# Redesigning an antibody against a ribonuclease P protein

The target is the ribonuclease P protein component from Mobiluncus: MLAKVNRLVKATEYRLVMRRGQRRTQRHFIGFQYWQDSSYPARIGLVVPKKSVRLATRRNLVKRRLRGAVREHLGEFPPGSLTVFLARPAADKVAYRELDSQLESLIAGWQRPQQKN

The starting antibody Fv, numbered sequentially along each chain, is: VH: QVQLVQSGAEVKKPGASVKVSCKGSGYDEDFNPFHWVRQAPGQRLEWIGEILVLSQEPKYNQKFKGRVTLTVDISASTAYMELSSLRSEDTAVYYCARRGGQNIPFSMEIWGQGTLVTVSS VL: DVVMTQSPLSLPVTPGEPASISCRSSQSLLFKGGNIYLNWYLQKPGQSPQLLIYGAKNRASGVPDRFSGSGSGTDFTLKISRVEAEDVGVYYCMQTLVAPRTFGQGTKVEIK

Here is the predicted structure of the unmutated complex.
Amino acid sequence: MLAKVNRLVKATEYRLVMRRGQRRTQRHFIGFQYWQDSSYPARIGLVVPKKSVRLATRRNLVKRRLRGAVREHLGEFPPGSLTVFLARPAADKVAYRELDSQLESLIAGWQRPQQKN
Amino acid sequence: QVQLVQSGAEVKKPGASVKVSCKGSGYDEDFNPFHWVRQAPGQRLEWIGEILVLSQEPKYNQKFKGRVTLTVDISASTAYMELSSLRSEDTAVYYCARRGGQNIPFSMEIWGQGTLVTVSS
Amino acid sequence: DVVMTQSPLSLPVTPGEPASISCRSSQSLLFKGGNIYLNWYLQKPGQSPQLLIYGAKNRASGVPDRFSGSGSGTDFTLKISRVEAEDVGVYYCMQTLVAPRTFGQGTKVEIK
């Protein structure tokens, strides 16, 4: 679904992004984005915790739908960025359109310059 | 404070190779690339390429394709740039650079002191 | 490659007077959502480049507030409100959106 060059793979990279990235929150997803200062394609990681979605089949459903939505928005992730999407409770119970809308809101939040206030 | 310390000046003949080192301190788990830039006398700065530390994947300016090799020794926190088949027009100061500490879009804030490479017959 | 064009290439200034340096890119450096991939560097005589401005308008740490950057898209400006003797050197704009990263020709600022 998501091309290999656009996948965040290493646990250490997930940890860095979740520790040092800009955090944005939606009802069913949290997003983190870190700027690596590189010319490499954007890389995206997905986390669906057992704590948030208990059944493995439902976790796989959420991951598949997230990959599809991320793929449709891939051009909106800056080059050299590392992004992690973390599923919150009940993420498996929203319609795909709502999941996509929440991702759009997270992505838009990183694209605006941060202002002091 | 983060610093980048480069190897000393080199004098080479045309056709030879040169390998410049850039020793830095590890940052937050060394995920940021080492960039390499050169400046010929009286000329603009020119980006040579970058290498990601963990993946050790280089990316090159196509102008240098086939002649430049970027590597990293993770245990020594040292990046290397090797330029082969040297020509007189490769005479330049060679810099390494890395990003600074803030998670915002910026580039090449920390620079090495530069390494003069002179190519002459 | 993205071509970066600076003007003027030489800028003699009187201390205390303002200075302005222009930079134009051959393609937009504005990414979807507002980030601008344009930096300014100063290379003082005999030194490595130092970052002055990132994202077209943001001063790097330790850079005096007499330096300001502006612009979006393809046209950018670096201004020095009152030039000091320590500001002499060559100023470069650089784009960071597209590999290879590319620099302008440089603008040599010197005291007359």

Every structure and every effect on binding here is a computational prediction, not a measurement.

## Round 1

What happens when light-chain CDR-L1 takes the swaps G33A and Y37R? Predicted affinity is far lower, so the starting design remains the template on which swaps are tried.

Light-chain Y37 rests against target W35, while light-chain G33 only grazes target Q111. Putting a charge in place of an aromatic neighbor of tryptophan may be costly, but the variant cannot be placed reliably enough to tell.

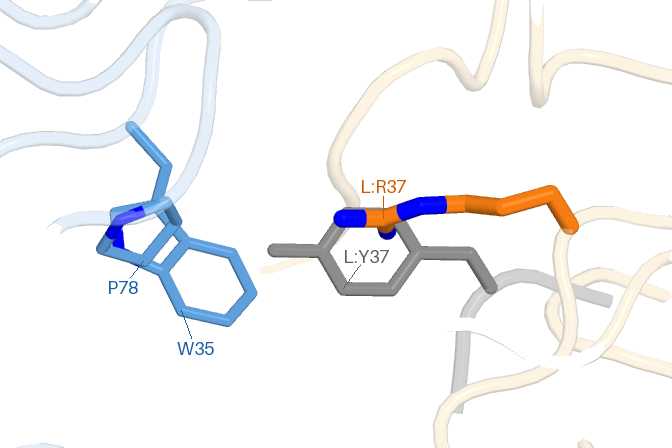
Light-chain Y37R near target W35 and P78, with the old side chain gray, the new one orange and target residues blue. Only one of the repeated predictions is pictured each time, with dashes for its possible hydrogen bonds; the text counts only contacts that most of the models share.

## Round 2

How does heavy-chain CDR-H1 respond to F31T and N32Y? Predicted affinity is about the same, and the template stays.

The threonine still touches target L16, giving up a backbone hydrogen bond to target Q36 while meeting and bonding to target Y34. The tyrosine keeps the asparagine's hydrogen bond to Y34 and also leans on it. The loop seems to trade comparable contacts.

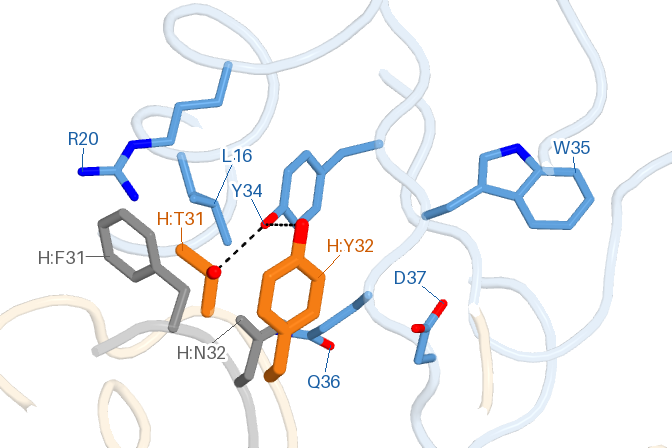
Heavy-chain F31T and N32Y near target L16, Y34 and Q36, with the old binder overlaid on the new pose.

## Round 3

What do heavy-chain E50F and L54G do in CDR-H2? They leave predicted affinity much lower and are dropped.

Heavy-chain E50 lies against target S38 and S39 and hydrogen-bonds to the latter, whereas heavy-chain L54 merely brushes target T12. A rigid phenyl ring may crowd the serine loop, or glycine may loosen CDR-H2. With no dependable pose, both remain guesses.

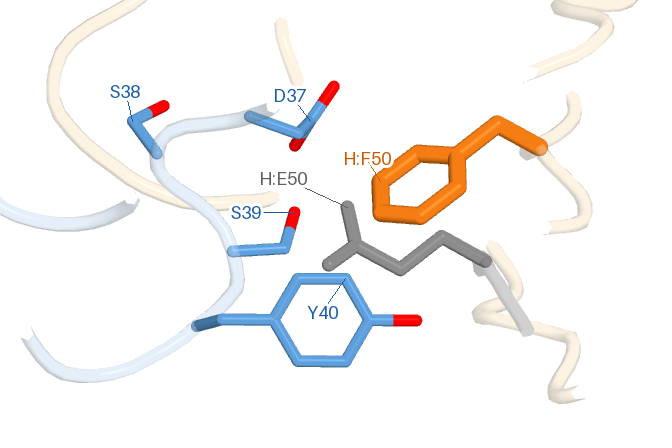
Heavy-chain E50F beside target D37, S38, S39 and Y40.

## Round 4

What about heavy-chain H35Y in CDR-H1 with E50D in CDR-H2? Predicted affinity falls far lower, leaving the template in place.

Both original residues hold one target loop: the histidine bonds to the backbone of D37, and the glutamate to S39. Tyrosine may be too bulky here and aspartate may fit less well, though the variant's placement is too uncertain to show it.

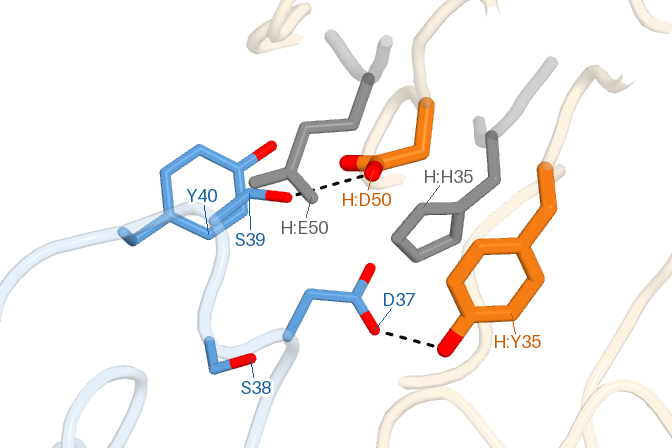
Heavy-chain H35Y and E50D beside target residues D37 to Y40.

## Round 5

How do heavy-chain I51W in CDR-H2 and light-chain Y37F in CDR-L1 fare? The pair has lower predicted affinity and is set aside.

Heavy-chain position 51 makes no lasting target contact before or after. Without its hydroxyl, light-chain residue 37 goes from resting on target W35 to skimming W35, P78 and P79, and a salt bridge to target R19 disappears elsewhere. Together with round 1, this hints that tyrosine suits the spot, though neither round isolates it.

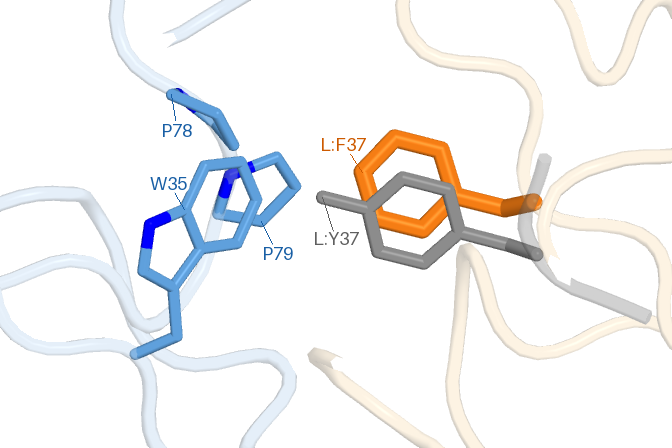
Light-chain Y37F near target W35, P78 and P79.

## Round 6

What if heavy-chain F31L and E50L put leucines in CDR-H1 and CDR-H2? Predicted affinity hardly moves, and neither is kept.

Heavy-chain L31 still meets target L16 but loses the backbone bond to target Q36. Heavy-chain L50 exchanges hydrogen bonds to target S39 for packing against target D37 and Y40, while light-chain T96 gains a backbone bond to target S38. The glutamate's bonds therefore look replaceable when other contacts compensate.

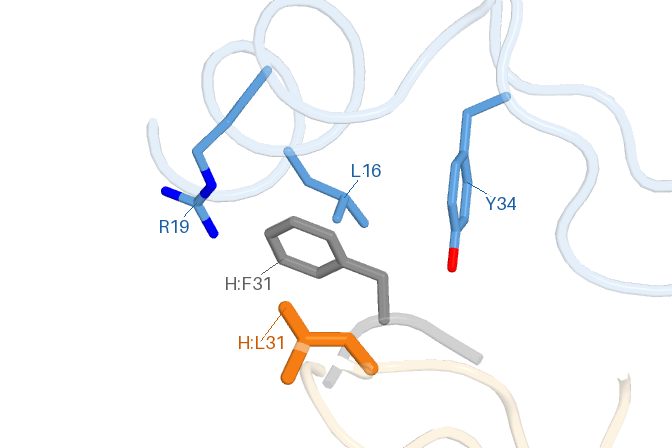
Heavy-chain F31L near target L16, R19 and Y34, with the old binder overlaid on the new pose.

## Round 7

What comes of heavy-chain Q102G and I104L in CDR-H3? Predicted affinity is higher, and this design becomes the template.

The isoleucine only grazes target W35, whereas the leucine settles against target Q114. Heavy-chain position 102 has no stable contact either way, and heavy-chain E29 loses its salt bridge to target R19. Leucine's different branching may fit better, or glycine may let the loop relax; their contributions cannot be separated.

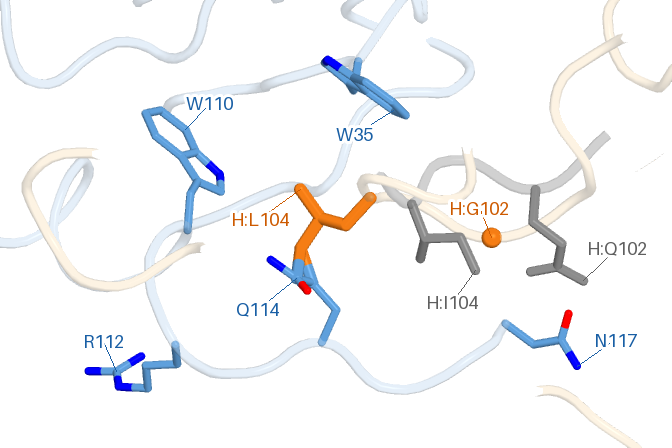
Heavy-chain Q102G and I104L with target W35, R112 and Q114.

## Round 8

Where do heavy-chain P105Y in CDR-H3 and light-chain K32S in CDR-L1 lead? To far lower predicted affinity, so both are discarded.

In the template, the proline sits against target W35 and the lysine against target E76. No trustworthy pose emerges for the variant. Tyrosine may overfill the proline's space, and serine removes a positive charge beside an acidic residue.

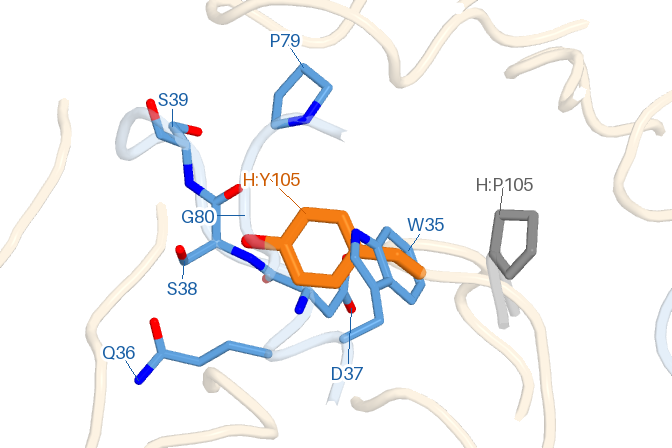
Heavy-chain P105Y near target W35 and P79, with the variant overlaid on the earlier design's pose.

## Round 9

And if heavy-chain P105Y is paired with R99T, also in CDR-H3? Predicted affinity is again much lower, and the template holds.

The binder shifts, and the tyrosine only brushes target P113 instead of resting on target W35. The threonine still touches target D37 but lacks the arginine's hydrogen bond to the W35 backbone. Suspicion falls on P105Y, which this round shares with the previous one.

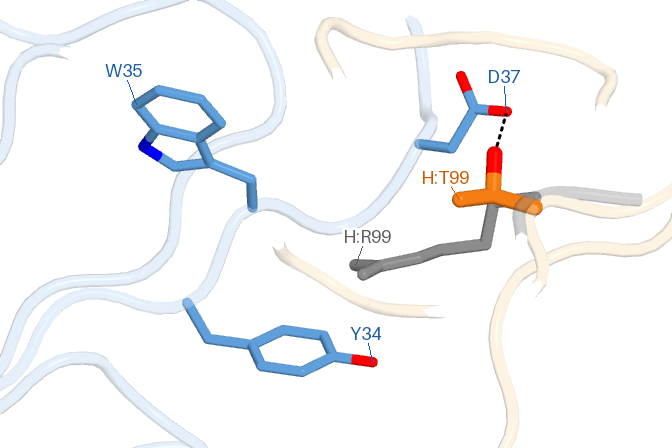
Heavy-chain R99T near target Y34, W35 and D37.

## Round 10

How does heavy-chain R99T behave alongside F106R in the same loop? Predicted affinity is essentially unchanged, as is the template.

The threonine again loses the bond to target W35. Heavy-chain residue 106 leaves target K116 to lie against target D37 and P79, bonding to the backbones of target S38 and P79. Either R99T costs little or the new arginine makes up for it.

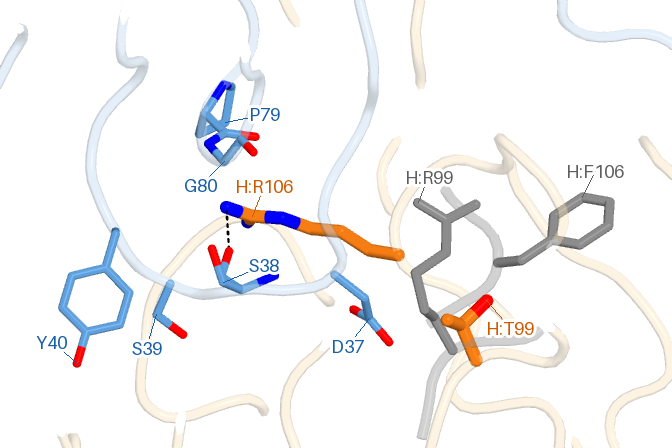
Heavy-chain R99T and F106R near target D37, S38 and P79, with the old binder overlaid on the new pose.

## Round 11

What follows from heavy-chain S107K in CDR-H3 and light-chain R101N in CDR-L3? Predicted affinity comes out lower, and the swaps are not kept.

Target D37 loses both the serine's hydrogen bond and the arginine's salt bridge. The lysine touches D37 without forming a replacement bridge, and the asparagine bonds to target S39 instead. A nearby positive charge is apparently no substitute for well-placed partners.

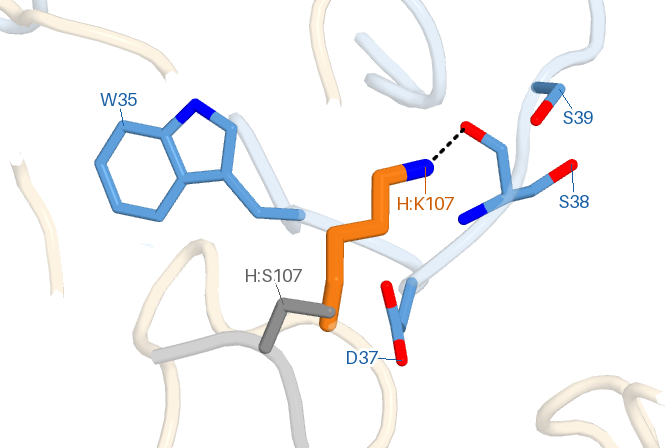
Heavy-chain S107K near target W35, D37, S38 and S39.

## Round 12

Do heavy-chain L104N and P105T in CDR-H3 make a difference? Predicted affinity stays roughly level, so the template is retained.

The asparagine gives up the leucine's contact with target Q114 and just reaches target N117. The threonine rests on target W35 as proline does. Compared with the tyrosine variants, this suggests that compact size matters more at heavy-chain position 105 than proline's ring.

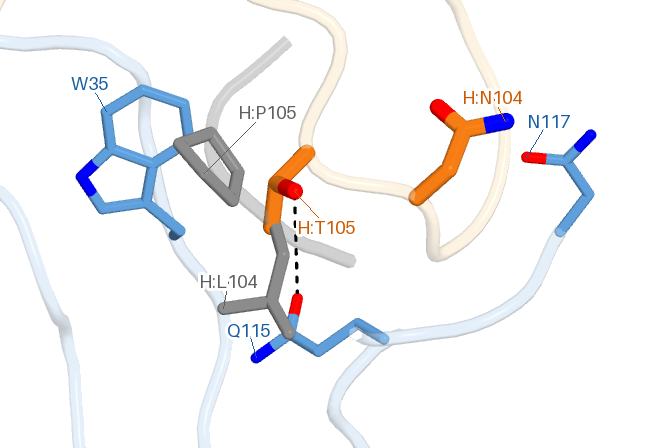
Heavy-chain L104N and P105T near target W35, Q115 and N117, with the old binder overlaid on the new pose.

## Round 13

What is the effect of heavy-chain E50D in CDR-H2 with S107E in CDR-H3? The result is lower predicted affinity, and both are dropped.

The aspartate keeps the hydrogen bonds to target S39 but loses contact with target S38. The new glutamate replaces the serine's bond to target D37 with a negative charge close to that acid, and the binder shifts. Repulsion is a plausible cause, although E50D may contribute.

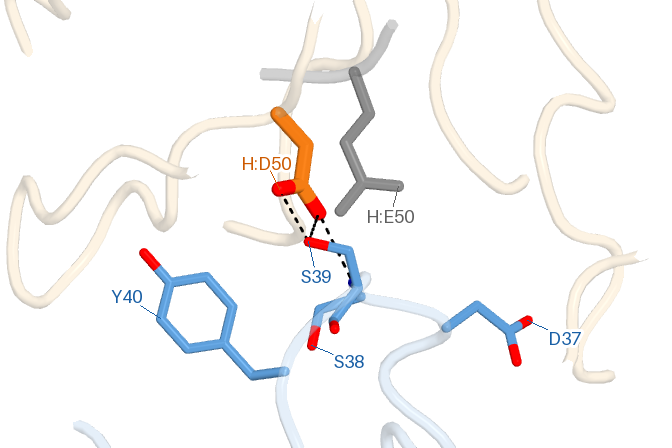
Heavy-chain E50D beside target D37, S38, S39 and Y40.

## Round 14

What do heavy-chain F31M in CDR-H1 and E57I in CDR-H2 bring? Little change in predicted affinity, and no change of template.

The methionine preserves the contacts with target L16 and Q36 and adds target E13. Heavy-chain residue 57 goes from grazing target Y40 to bonding with it through its own backbone, while light-chain K32 loses touch with target E76. Gains and losses may cancel.

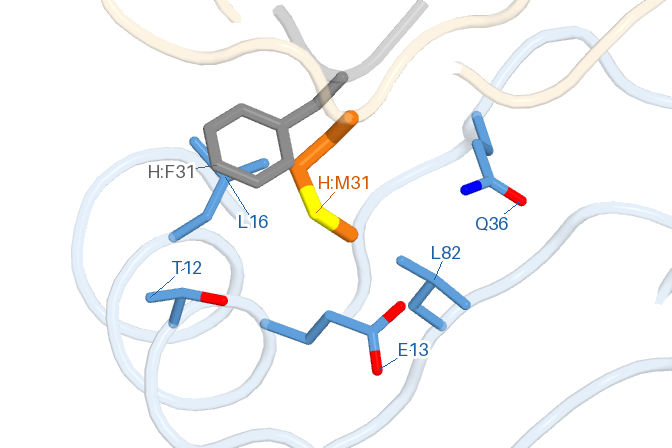
Heavy-chain F31M near target E13, L16 and Q36.

## Round 15

How does heavy-chain N32Q in CDR-H1 combine with R99T in CDR-H3? The pair gives higher predicted affinity and joins the template.

Glutamine, one carbon longer than asparagine, keeps the bond to target Y34 and also reaches the backbones of target W35 and D37. It may take over the W35 bond that the arginine gives up, while the threonine still touches D37. Heavy-chain D30 gains a salt bridge to target R20, though some hydrogen bonds elsewhere are lost. R99T brings no gain in its other pairings, which points toward N32Q, but that swap is never tested alone.

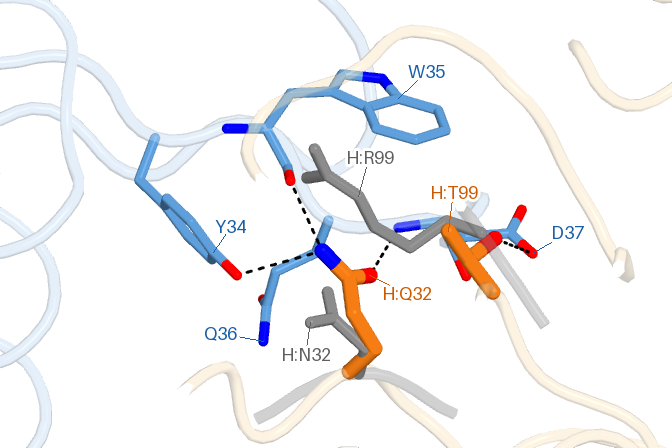
Heavy-chain N32Q and R99T near target Y34, W35, Q36 and D37.

## What this target wants

The best design carries heavy-chain N32Q, R99T, Q102G and I104L, and has far higher predicted affinity than the start: VH: QVQLVQSGAEVKKPGASVKVSCKGSGYDEDFQPFHWVRQAPGQRLEWIGEILVLSQEPKYNQKFKGRVTLTVDISASTAYMELSSLRSEDTAVYYCARTGGGNLPFSMEIWGQGTLVTVSS VL: DVVMTQSPLSLPVTPGEPASISCRSSQSLLFKGGNIYLNWYLQKPGQSPQLLIYGAKNRASGVPDRFSGSGSGTDFTLKISRVEAEDVGVYYCMQTLVAPRTFGQGTKVEIK

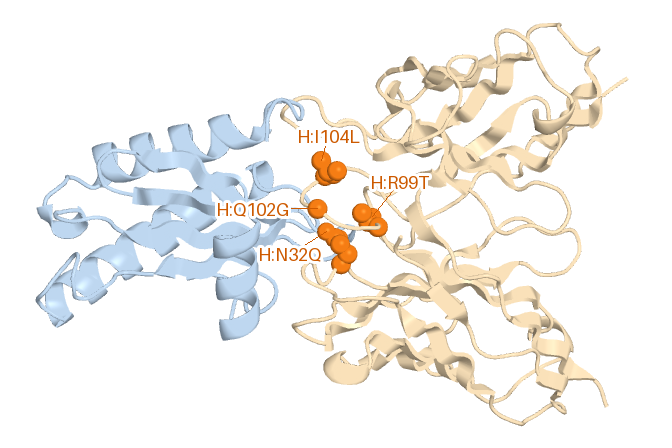
The whole final complex, with the target pale blue, the binder pale orange and side chains that differ from the start as orange spheres.

The predictions favor a binder that grips the target from Y34 to Y40, especially at D37. That acid pairs with the small hydroxyl side chain of heavy-chain S107 and the positive charge of light-chain R101. Polar side chains at heavy-chain Q32, H35 and N103 bond to the target backbone in and beside this stretch.

Around this center, the favored design sets aromatic light-chain F31 and Y37 against the patch around target P79, heavy-chain L104 against target Q114, and acidic heavy-chain E29 and D30 beside target R20. Heavy-chain position 31 accepts several side chains that reach target L16, position 50 accepts glutamate or leucine, and position 105 accepts compact proline or threonine.

Because every swap is tested in a pair, the warnings are tentative. The predictions disfavor tyrosine at heavy-chain 35 or 105, phenylalanine or aspartate at heavy-chain 50, a long charged side chain at heavy-chain 107, and replacing light-chain Y37 or R101.